Self-Test: Reading a Binder Against DnaA

Target, the chromosomal replication initiator DnaA (possibly one domain of it): MARQLRLSLGRDTPPSFDEFVRGPSNAEAVAAVEAWPRWRDGCLTLLGPEGAGKSHLAHAWATRAEALVADPDDPDLDAAAGRPVLLEDADRGVSAEGLFHLINLAAQQGGGLLLTARTLPATWPTTLPDLRSRLNALPVAQIAPPDDTVLEGVLRRFFRDRNIRPPEAVYPYLLARMPRSIPDAESIVQRLDEAGDEGFRPVTRVLARQILDARDRAD
Starting binder, a 68-residue miniprotein: MRKEVRILEIIMEGLYRIEYDGKTYIMFAAKDEELPEPEYMFMMLDEDGEPVKPPEEVKEKFREYLDQ

Predicted starting complex, target first:
């Protein structure tokens, strides 16, 4: 039912672009995205492996730019005209014609097109010679698997979002043992949250006391 | 009969290897004194690294330890 989704939604709100966790592994990608609206030909491809934070960075930009998040199965070219656009997983599931039109709109009207992918645009298959030429010229920014700085920062963010303040020893322990993946960081924080008790969340207990005190005064 | 809690190793400040009910666990424990009353923060992992709810005997042992 909706409660399960609301817990995830309330804890999974992406950071604003200014609050995005930065470190050496994503510094060049972040700088490239921040150059908007001055992307060459109005386009930028954010390239990286699964779990590196591509979607988090892309959606942080999309929120700031008020971008249209395009449907890869049916991009609305009329809605995209003159607007910033995010197209996720552009190396999968988008029609060659739809992609070609989005790239042309970005180049001609200057709204900005941010693509995410796991593979270089030059390797994406197409039989359209004009699309091949555009893909070969697309600017690319790479994001690496998260380094310790980024991974610690996202762990702290995920704990804070759940109103958890863990003992500081948690961070070096997890960093030494966990996969270098943002989804895995979120998963371990969620499992720790589910196993914790009231003493594990001191901020939440203070807030509950304040709410109860306010209700007593209203009576 | 209460189950015995034994600190096997202090790995670093706030991080302990313990024995409880014949099994080994990792215990994270800290005292937060920024609030008007001290609050304790506990987190516990089993041998497989999975989070488990800290038993009251373990929490009490660490409250006493942290209050020294």
């Amino acid at each position: 039912m909706a409660r399960q989704l609301r817990l995830s939604l309330g804890r999974d709100t992406p950071p604003s672009f200014d609050e995005f966790v930065r470190g050496p592994s994503n510094a060049e990608a972040v700088a490239a995205v921040e150059a908007w609206p001055r992307w060459r030909d109005g386009c930028l491809t954010l390239l990286g492996p699964e779990g590196a934070g591509k979607s988090h960075l892309a959606h942080a930009w999309a929120t700031r730019a008020e971008a249209l998040v395009a449907d890869p199965d049916d991009p609305d070219l009329d809605a995209a005209a003159g607007r910033p656009v995010l197209l996720e997983d552009a190396d999968r599931g988008v029609s060659a014609e739809g992609l070609f039109h989005l790239i042309n709109l970005a180049a001609q009207q200057g709204g900005g097109l941010l693509l995410t992918a796991r593979t270089l645009p030059a390797t994406w298959p197409t039989t359209l010679p004009d699309l091949r030429s555009r893909l070969n010229a697309l600017p690319v920014a790479q994001i690496a698997p998260p380094d310790d700085t980024v991974l610690e920062g996202v762990l702290r963010r995920f704990f804070r979002d759940r109103n958890i303040r863990p003992p500081e020893a948690v961070y070096p322990y997890l960093l030494a043992r966990m996969p270098r993946s943002i989804p895995d960081a979120e998963s371990i924080v969620q499992r720790l949250d589910e196993a914790g008790d009231e003493g594990f969340r001191p901020v939440t207990r203070v807030l509950a006391r304040q709410i109860l005190d306010a209700r007593d005064r209203a009576d | 009969m209460r189950k015995e809690v034994r600190i096997l190793e202090i790995i670093m400040e706030g991080l302990y290897r313990i024995e409880y009910d014949g099994k080994t666990y990792i215990m994270f424990a800290a005292k937060d004194e920024e609030l008007p009353e001290p609050e304790y923060m506990f987190m516990m992992l089993d041998e497989d690294g999975e989070p488990v709810k800290p038993p009251e005997e373990v929490k009490e042992k660490f409250r006493e330890y942290l209050d020294q």

DnaA starts chromosome replication in bacteria. The site on it combines greasy residues (P166, P167, A169, V170, P172, Y173, L192, F200) with charged ones, notably R165, R191, R205 and D197. The starting binder covers it with four strands, nearby loops and a helix. In the predicted complex, binder residues M12, F28, M43 and L45 supply much of the greasy contact. D32 and E34 pair with the target's R165, E50 with R191, and K59 with D197.

Every structure and every binding effect described here is computed; nothing has been measured. Each mutant below is built on the working design, meaning the best one so far. Try to answer each question before reading on.

Tell me whether three changes made together affect how the binder is predicted to bind the target: E to D at position 13, F to Y at position 42 and P to A at position 51. E13 sits in a loop and just reaches the target's A169, F42 is on strand 4 at the edge of F200, and P51, in a loop, rests against R191 and L192.

They seem to: predicted binding weakens greatly, and the starting binder remains the working design. The model no longer places the binder with confidence, so there are no new contacts to read. P51 had the most contact to lose, and alanine is smaller, but the three changes cannot be told apart.

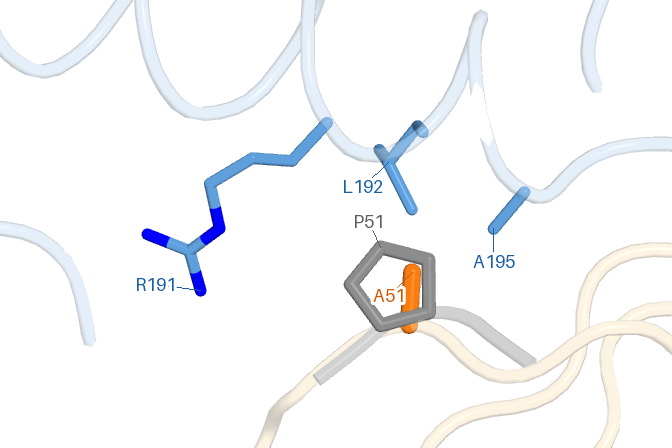
Close-up of P to A at position 51, with the old side chain gray, the new one orange, and the target's R191, L192 and A195 blue. Here and below, any dashes link polar atoms that lie close in one sampled model; the text follows the consensus of the predictions, so the two can differ.

Is D to Y at position 32 deleterious to predicted binding of the target? D32 is on strand 3, where its negative charge pairs with the target's R165.

No; it is predicted to be strongly advantageous, and Y32 joins the working design. The tyrosine side chain hydrogen-bonds to the backbone of R165 and P166 and lies against R165. M43 loses its contact with F200. A likely reason is that a large aromatic ring with a polar hydroxyl offers this spot both surface contact and hydrogen bonding, while E34 is still there to pair with R165.

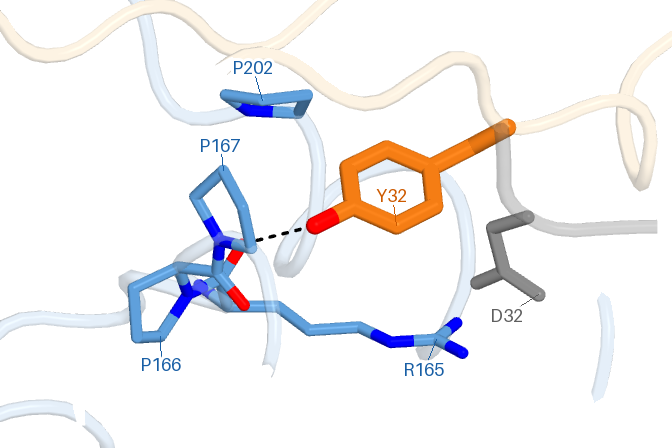
Close-up of D to Y at position 32, with the target's R165, P166, P167 and P202.

Describe the change in predicted affinity resulting from Y to L at position 32, E to L at position 39 and P to V at position 51. Y32 makes the contacts just described, E39 on strand 4 now forms a salt bridge with the target's R205, and P51 touches I188, R191 and L192.

Predicted affinity falls steeply, and none of the three is kept. No confident placement survives. Leucine can neither hydrogen-bond through its side chain nor pair with an arginine, which may account for part of the loss, though the share of each change is unknown.

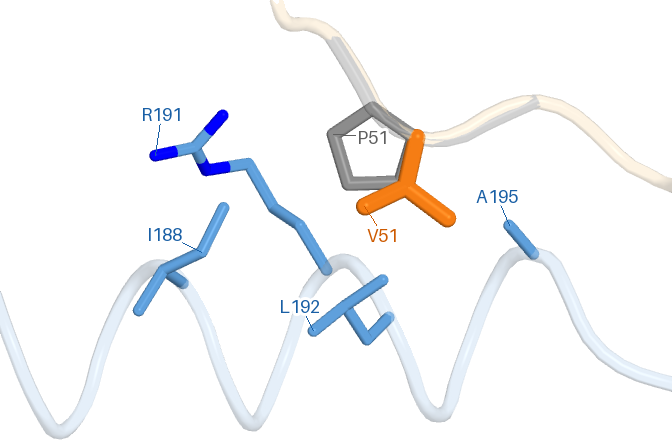
P to V at position 51 laid onto the earlier design's pose, with the target's I188, R191, L192 and A195.

Tell me whether Y to E at position 40, L to M at position 45 and V to L at position 52 affect predicted binding. Y40, on strand 4, grazes the target's F200; L45, on the same strand, packs against Y173; V52, in a loop, comes close to A195 and little else.

They seem to: predicted binding weakens greatly, and the working design stands. The binder shifts on the target, and none of the three new residues holds a steady contact. The lost packing on Y173 is the clearest difference, but the shift blurs any finer explanation.

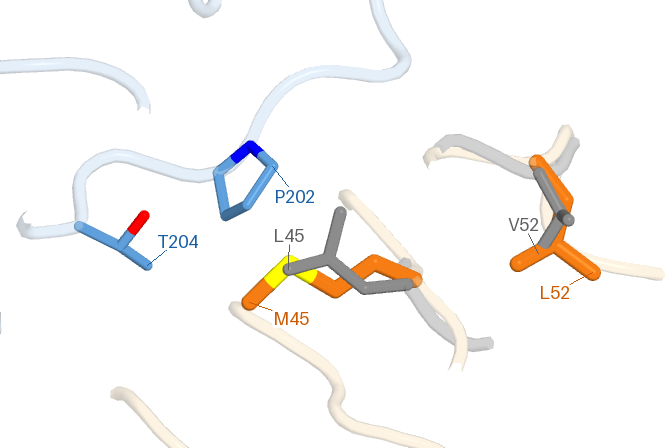
Close-up of L to M at position 45 and V to L at position 52, the old binder laid onto the new pose, with the target's P202 and T204.

Is the combination of R to S at position 6, L to K at position 35 and M to F at position 43 deleterious to predicted binding? R6 on strand 1 and L35 in a loop have no steady contact with the target. M43, on strand 4, packs against F159, P166 and L192.

No, it is predicted to be about neutral, and the working design is unchanged. S6 and K35 still touch nothing steadily. F43 keeps the old contacts and adds I164 and P167. Phenylalanine is greasy like methionine, which probably explains why this pocket accepts it, yet the extra contacts bring no clear gain.

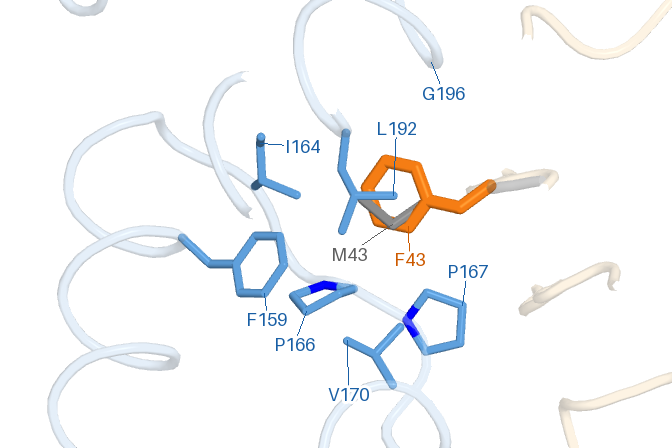
Close-up of M to F at position 43, with the target's F159, I164, P166, P167, V170, L192 and G196.

Describe the change in predicted affinity resulting from G to W at position 14, Y to Q at position 32 and Y to L at position 40. G14, in a loop, lies at the edge of the target's P167 and A169; Y32 hydrogen-bonds to the backbone of R165 and P166 and packs on R165; Y40 only skims F200.

Predicted affinity falls sharply, so all three are dropped. The binder moves. W14 packs on P167, Q32 leaves R165 for P202, and L40 has no steady contact. K59 gains packing on D197, while M12 loses P172. Glutamine is polar but has no aromatic ring, which may be why it does not replace Y32, although the bulky W14 could also be responsible.

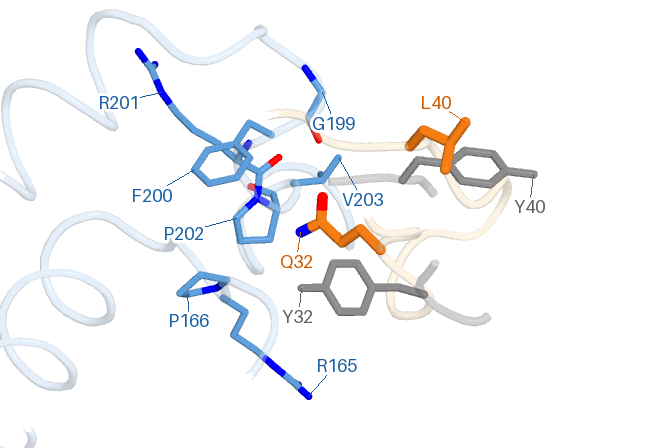
Close-up of Y to Q at position 32 and Y to L at position 40, with the target's R165, P166, G199, F200, R201, P202 and V203.

Tell me whether E to D at position 13, L to V at position 15 and E to Y at position 39 affect predicted binding. E13 just reaches the target's A169, L15 on strand 2 packs against Y173, and E39 pairs with R205.

They don't appear to: the prediction is about level, and the working design stays as it was. D13 still only brushes A169, V15 touches both A169 and Y173, and Y39 gives up the salt bridge to pack on P202. M41 gains F200, while M12 loses A169 and Y32 loses its hydrogen bond to R165. Gains and losses may roughly cancel.

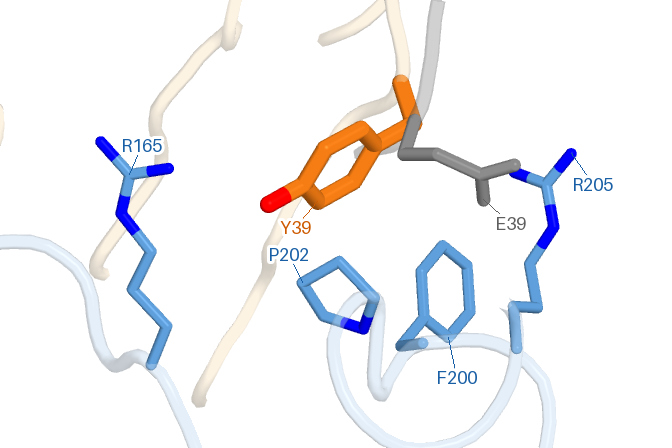
Close-up of E to Y at position 39, with the target's R165, F200, P202 and R205.

Is L to E at position 35 deleterious to predicted binding when made alone? L35 sits in a loop with no steady contact with the target.

No, it is predicted to be about neutral, and it is not carried forward here. E35 makes no steady contact either. A residue that doesn't touch the target can plausibly swap a greasy side chain for a charged one at little cost.

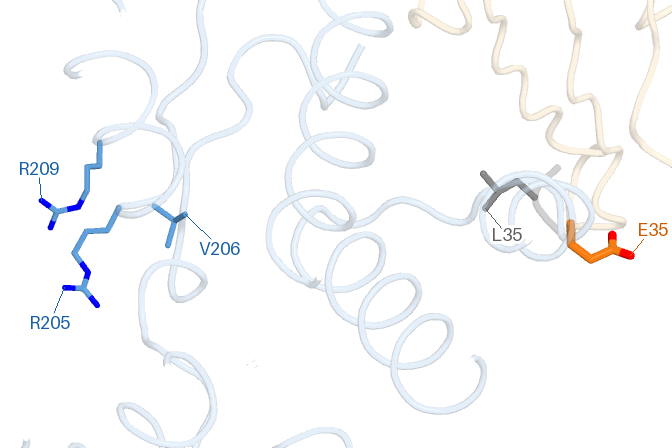
Close-up of L to E at position 35, with the target's R205, V206 and R209.

Describe the change in predicted affinity resulting from P to E at position 51, again a single change. P51 packs against the target's I188, R191 and L192.

Predicted affinity falls steeply, and P51 stays. The confident placement is lost, and this time one change is enough to do it. Glutamate might have been expected to suit R191, but it is a poor match for the greasy I188 and L192, which may matter more.

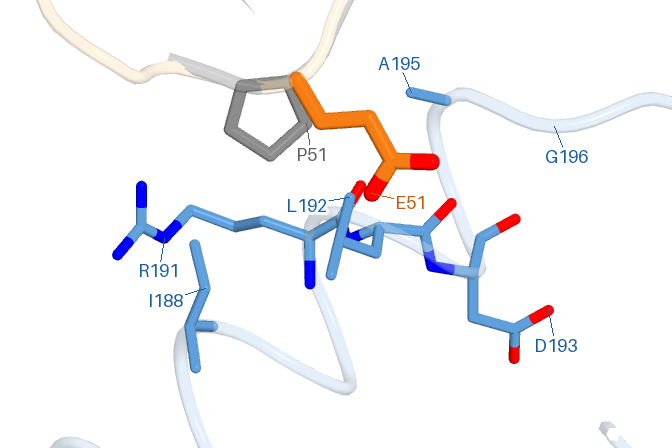
P to E at position 51 laid onto the earlier design's pose, with the target's I188, R191, L192, D193, A195 and G196.

Tell me whether I to L at position 11, L to A at position 15 and L to E at position 35 affect predicted binding. I11, on strand 1, has no steady contact; L15 packs on the target's Y173; L35 touches nothing steadily.

They seem to: predicted binding improves, and all three join Y32 in the working design. L11 now packs on Y173, while A15 only brushes A169. Y32 loses its hydrogen bond to the backbone of R165. Since L to E at position 35 was neutral alone, the gain probably lies in the other pair, where one leucine seems to take over the other's contact with Y173.

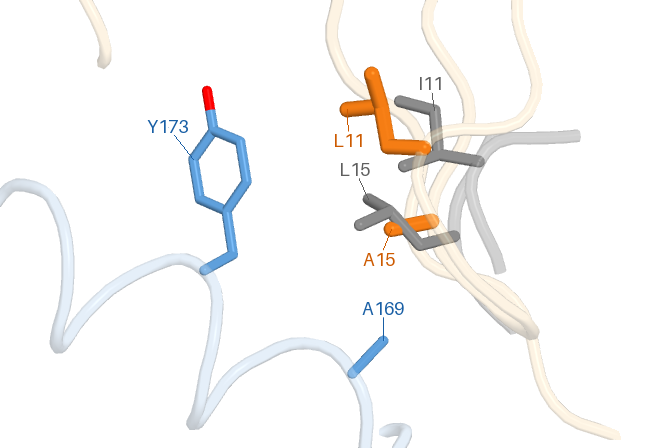
Close-up of L to A at position 15 and I to L at position 11, with the target's A169 and Y173.

Is the set F to L at position 28, M to F at position 43 and P to L at position 51 deleterious to predicted binding? F28, on strand 3, packs on the target's P167, A169, V170 and Y173. M43 now touches F159, P166, P167, L192 and F200, and P51 touches I188, R191 and L192.

Yes, strongly deleterious by prediction, and the working design is kept. No confident placement remains. F43 was tolerated in an earlier mutant, so suspicion falls on the other two. Leucine is greasy, so a loss at position 51 would suggest that proline offers more there than greasiness.

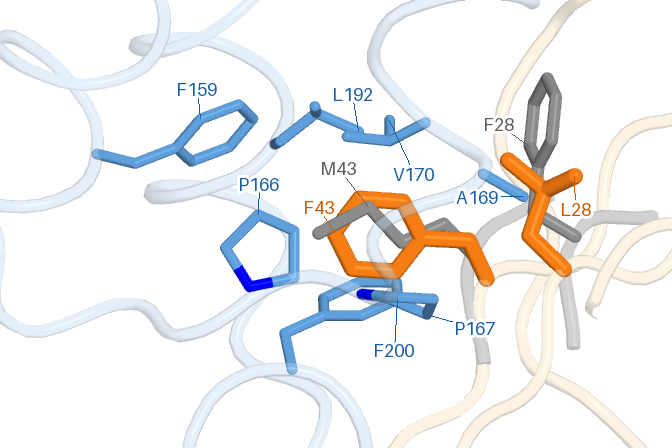
Close-up of M to F at position 43 and F to L at position 28, with the target's F159, P166, P167, A169, V170, L192 and F200.

Describe the change in predicted affinity resulting from E to F at position 34, L to F at position 45 and E to M at position 50. E34 and E50, both in loops, form salt bridges with the target's R165 and R191; L45 packs on Y173.

Predicted affinity falls, plainly though not drastically, and the changes are discarded. F34 and M50 still pack on their arginines, and F45 spreads over V170, Y173, L174 and L192. L11 loses Y173, however, and P51 loses I188. Two salt bridges have gone, which likely costs more than the added greasy contact returns.

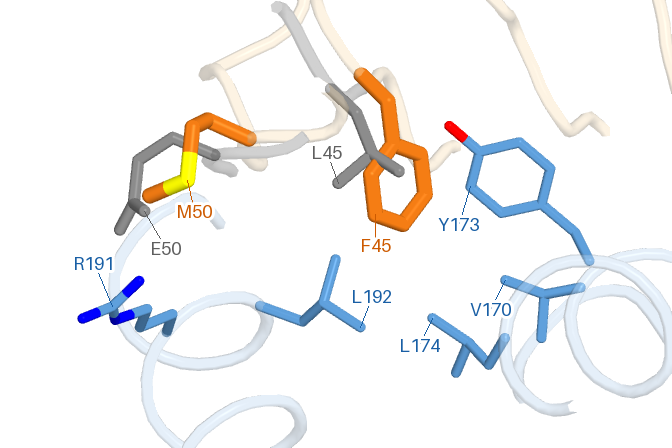
Close-up of L to F at position 45 and E to M at position 50, with the target's V170, Y173, L174, R191 and L192.

Tell me whether G to L at position 14, M to L at position 41 and M to T at position 43 affect predicted binding. G14 barely meets the target's A169; M41, on strand 4, packs on P167 and F200; M43 covers F159, P166, P167, L192 and F200.

They seem to: predicted binding weakens greatly, and nothing is carried forward. The confident placement disappears. Threonine is smaller and more polar than methionine, a likely handicap amid so many greasy neighbors, but the other two changes may contribute.

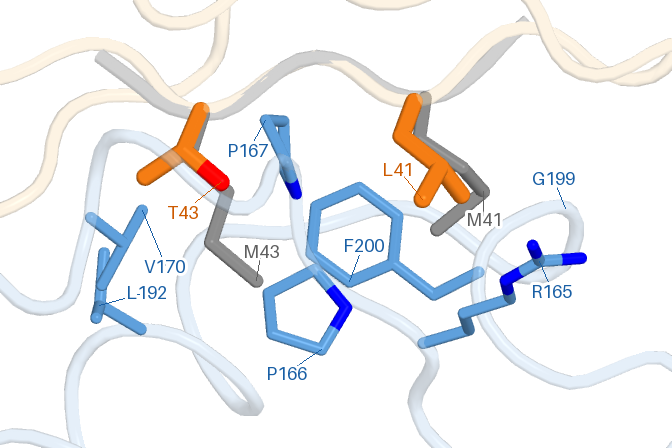
M to T at position 43 and M to L at position 41 laid onto the earlier design's pose, with the target's R165, P166, P167, V170, L192, G199 and F200.

Is E to L at position 13 deleterious to predicted binding on its own? E13 is the loop residue that only just reaches the target's A169.

Yes, strongly deleterious by prediction, so E13 remains. The model loses its confident placement. So slight a contact doesn't explain so large a fall, and the cause is left open.

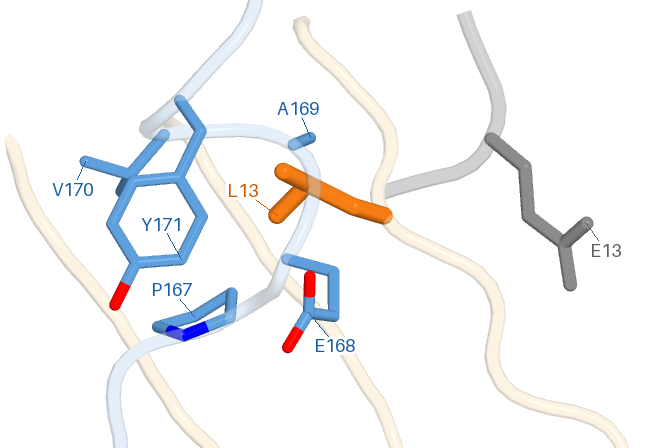
E to L at position 13 laid onto the earlier design's pose, with the target's P167, E168, A169, V170 and Y171.

Describe the change in predicted affinity resulting from M to L at position 41, L to I at position 45 and P to E at position 51. M41 packs on the target's P167 and F200, L45 on Y173, and P51 on I188, R191 and L192.

Predicted affinity falls steeply, and the working design is untouched. Again there is no confident placement. The change at position 51 had the same effect alone in an earlier background, so it may be sufficient here; the other two can't be judged.

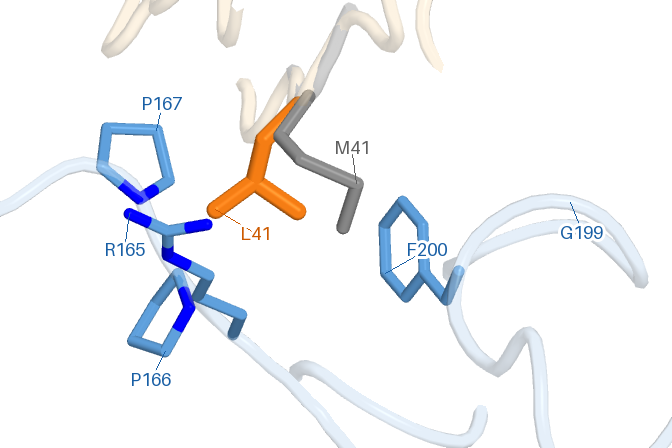
M to L at position 41 laid onto the earlier design's pose, with the target's R165, P166, P167, G199 and F200.

Tell me whether A to V at position 29 affects predicted binding. A29, on strand 3, has only a marginal contact with the target's P167.

It doesn't appear to: the prediction is about level, and A29 is retained. V29 meets P167 just as lightly, while Y32 regains its hydrogen bond to the backbone of R165. Valine is only modestly larger than alanine, which fits the small effect.

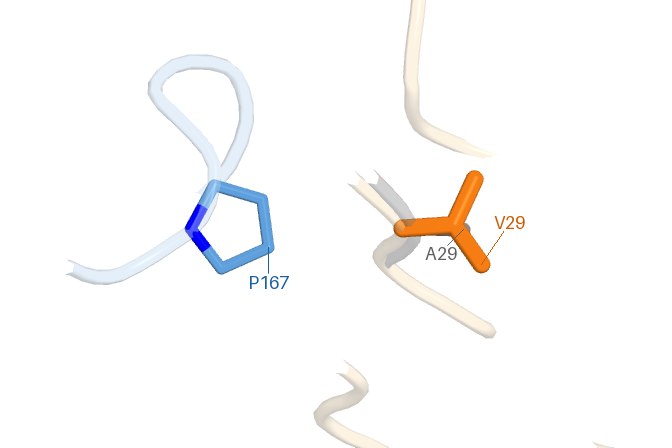
Close-up of A to V at position 29, with the target's P167.

Is the trio A to F at position 30, E to D at position 50 and P to A at position 51 deleterious to predicted binding? A30, on strand 3, packs on the target's P167; E50 pairs with R191; P51 packs on I188, R191 and L192.

Yes, strongly deleterious by prediction, and the trio is rejected. Yet F30 still packs on P167, D50 keeps the salt bridge, and A51 loses only I188. Y32 gains a hydrogen bond to the backbone of R165, while L11 loses Y173. These modest differences don't account for the size of the fall.

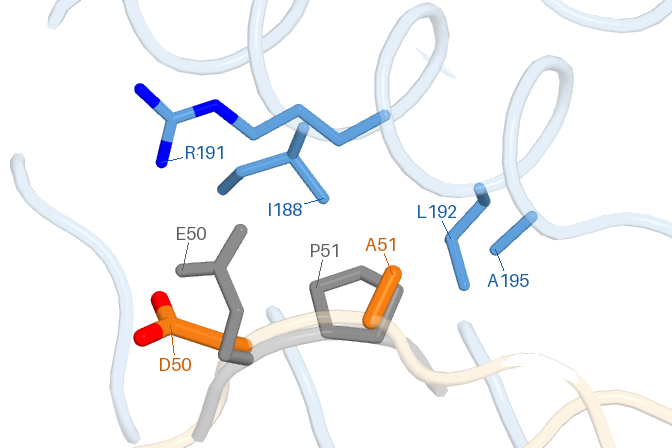
Close-up of P to A at position 51 and E to D at position 50, with the target's I188, R191, L192 and A195.

The best design overall is therefore the working design with four changes from the start: I to L at position 11, L to A at position 15, D to Y at position 32 and L to E at position 35. It is predicted to bind far better than the starting binder, with a confidently modelled interface.

Final binder: MRKEVRILEILMEGAYRIEYDGKTYIMFAAKYEEEPEPEYMFMMLDEDGEPVKPPEEVKEKFREYLDQ

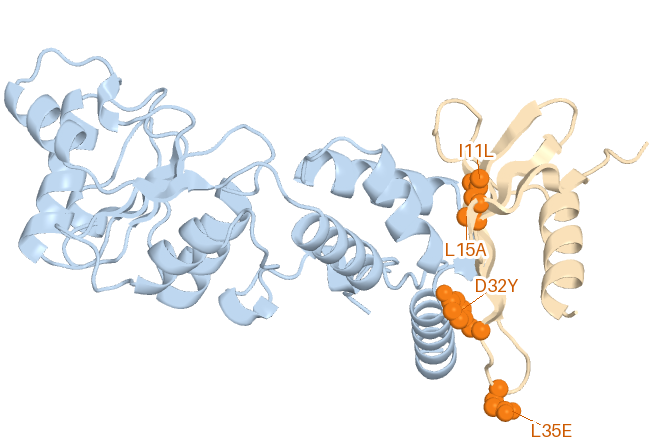
The whole final complex, target pale blue and binder pale orange, with the side chains that differ from the start as orange spheres.

What does this target want from a binder? Beside R165 and P166, the predictions favor tyrosine at position 32, an aromatic that can also hydrogen-bond; leucine and glutamine there appear only in mutants that fail. At position 51 they favor proline against I188, R191 and L192. Glutamate fails there alone, and alanine, valine and leucine fail in company.

The greasy patch calls for greasy side chains: F28 and M43 across its center, M12 on A169 and P172, M41 on P167 and F200, and L11, I26 and L45 around Y173. Position 43 seems to accept phenylalanine, while threonine is doubtful. Leucine at position 11 with alanine at position 15 is favored as a pair.

For the arginines, the predictions favor keeping acids: E34 for R165 and E50 for R191, though their loss was tested only together and alongside another change. E39 pairs with R205, but tyrosine looks tolerable there. K59 suits D197, whereas E56 sits near that same negative charge, a possible weak point not tested here.

Position 13 favors an acid over leucine, for reasons the contacts don't show. Positions 29 and 35 look permissive. What to avoid, on these predictions, is replacing P51, giving up the tyrosine at position 32, or trading the acids that face arginines for greasy bulk.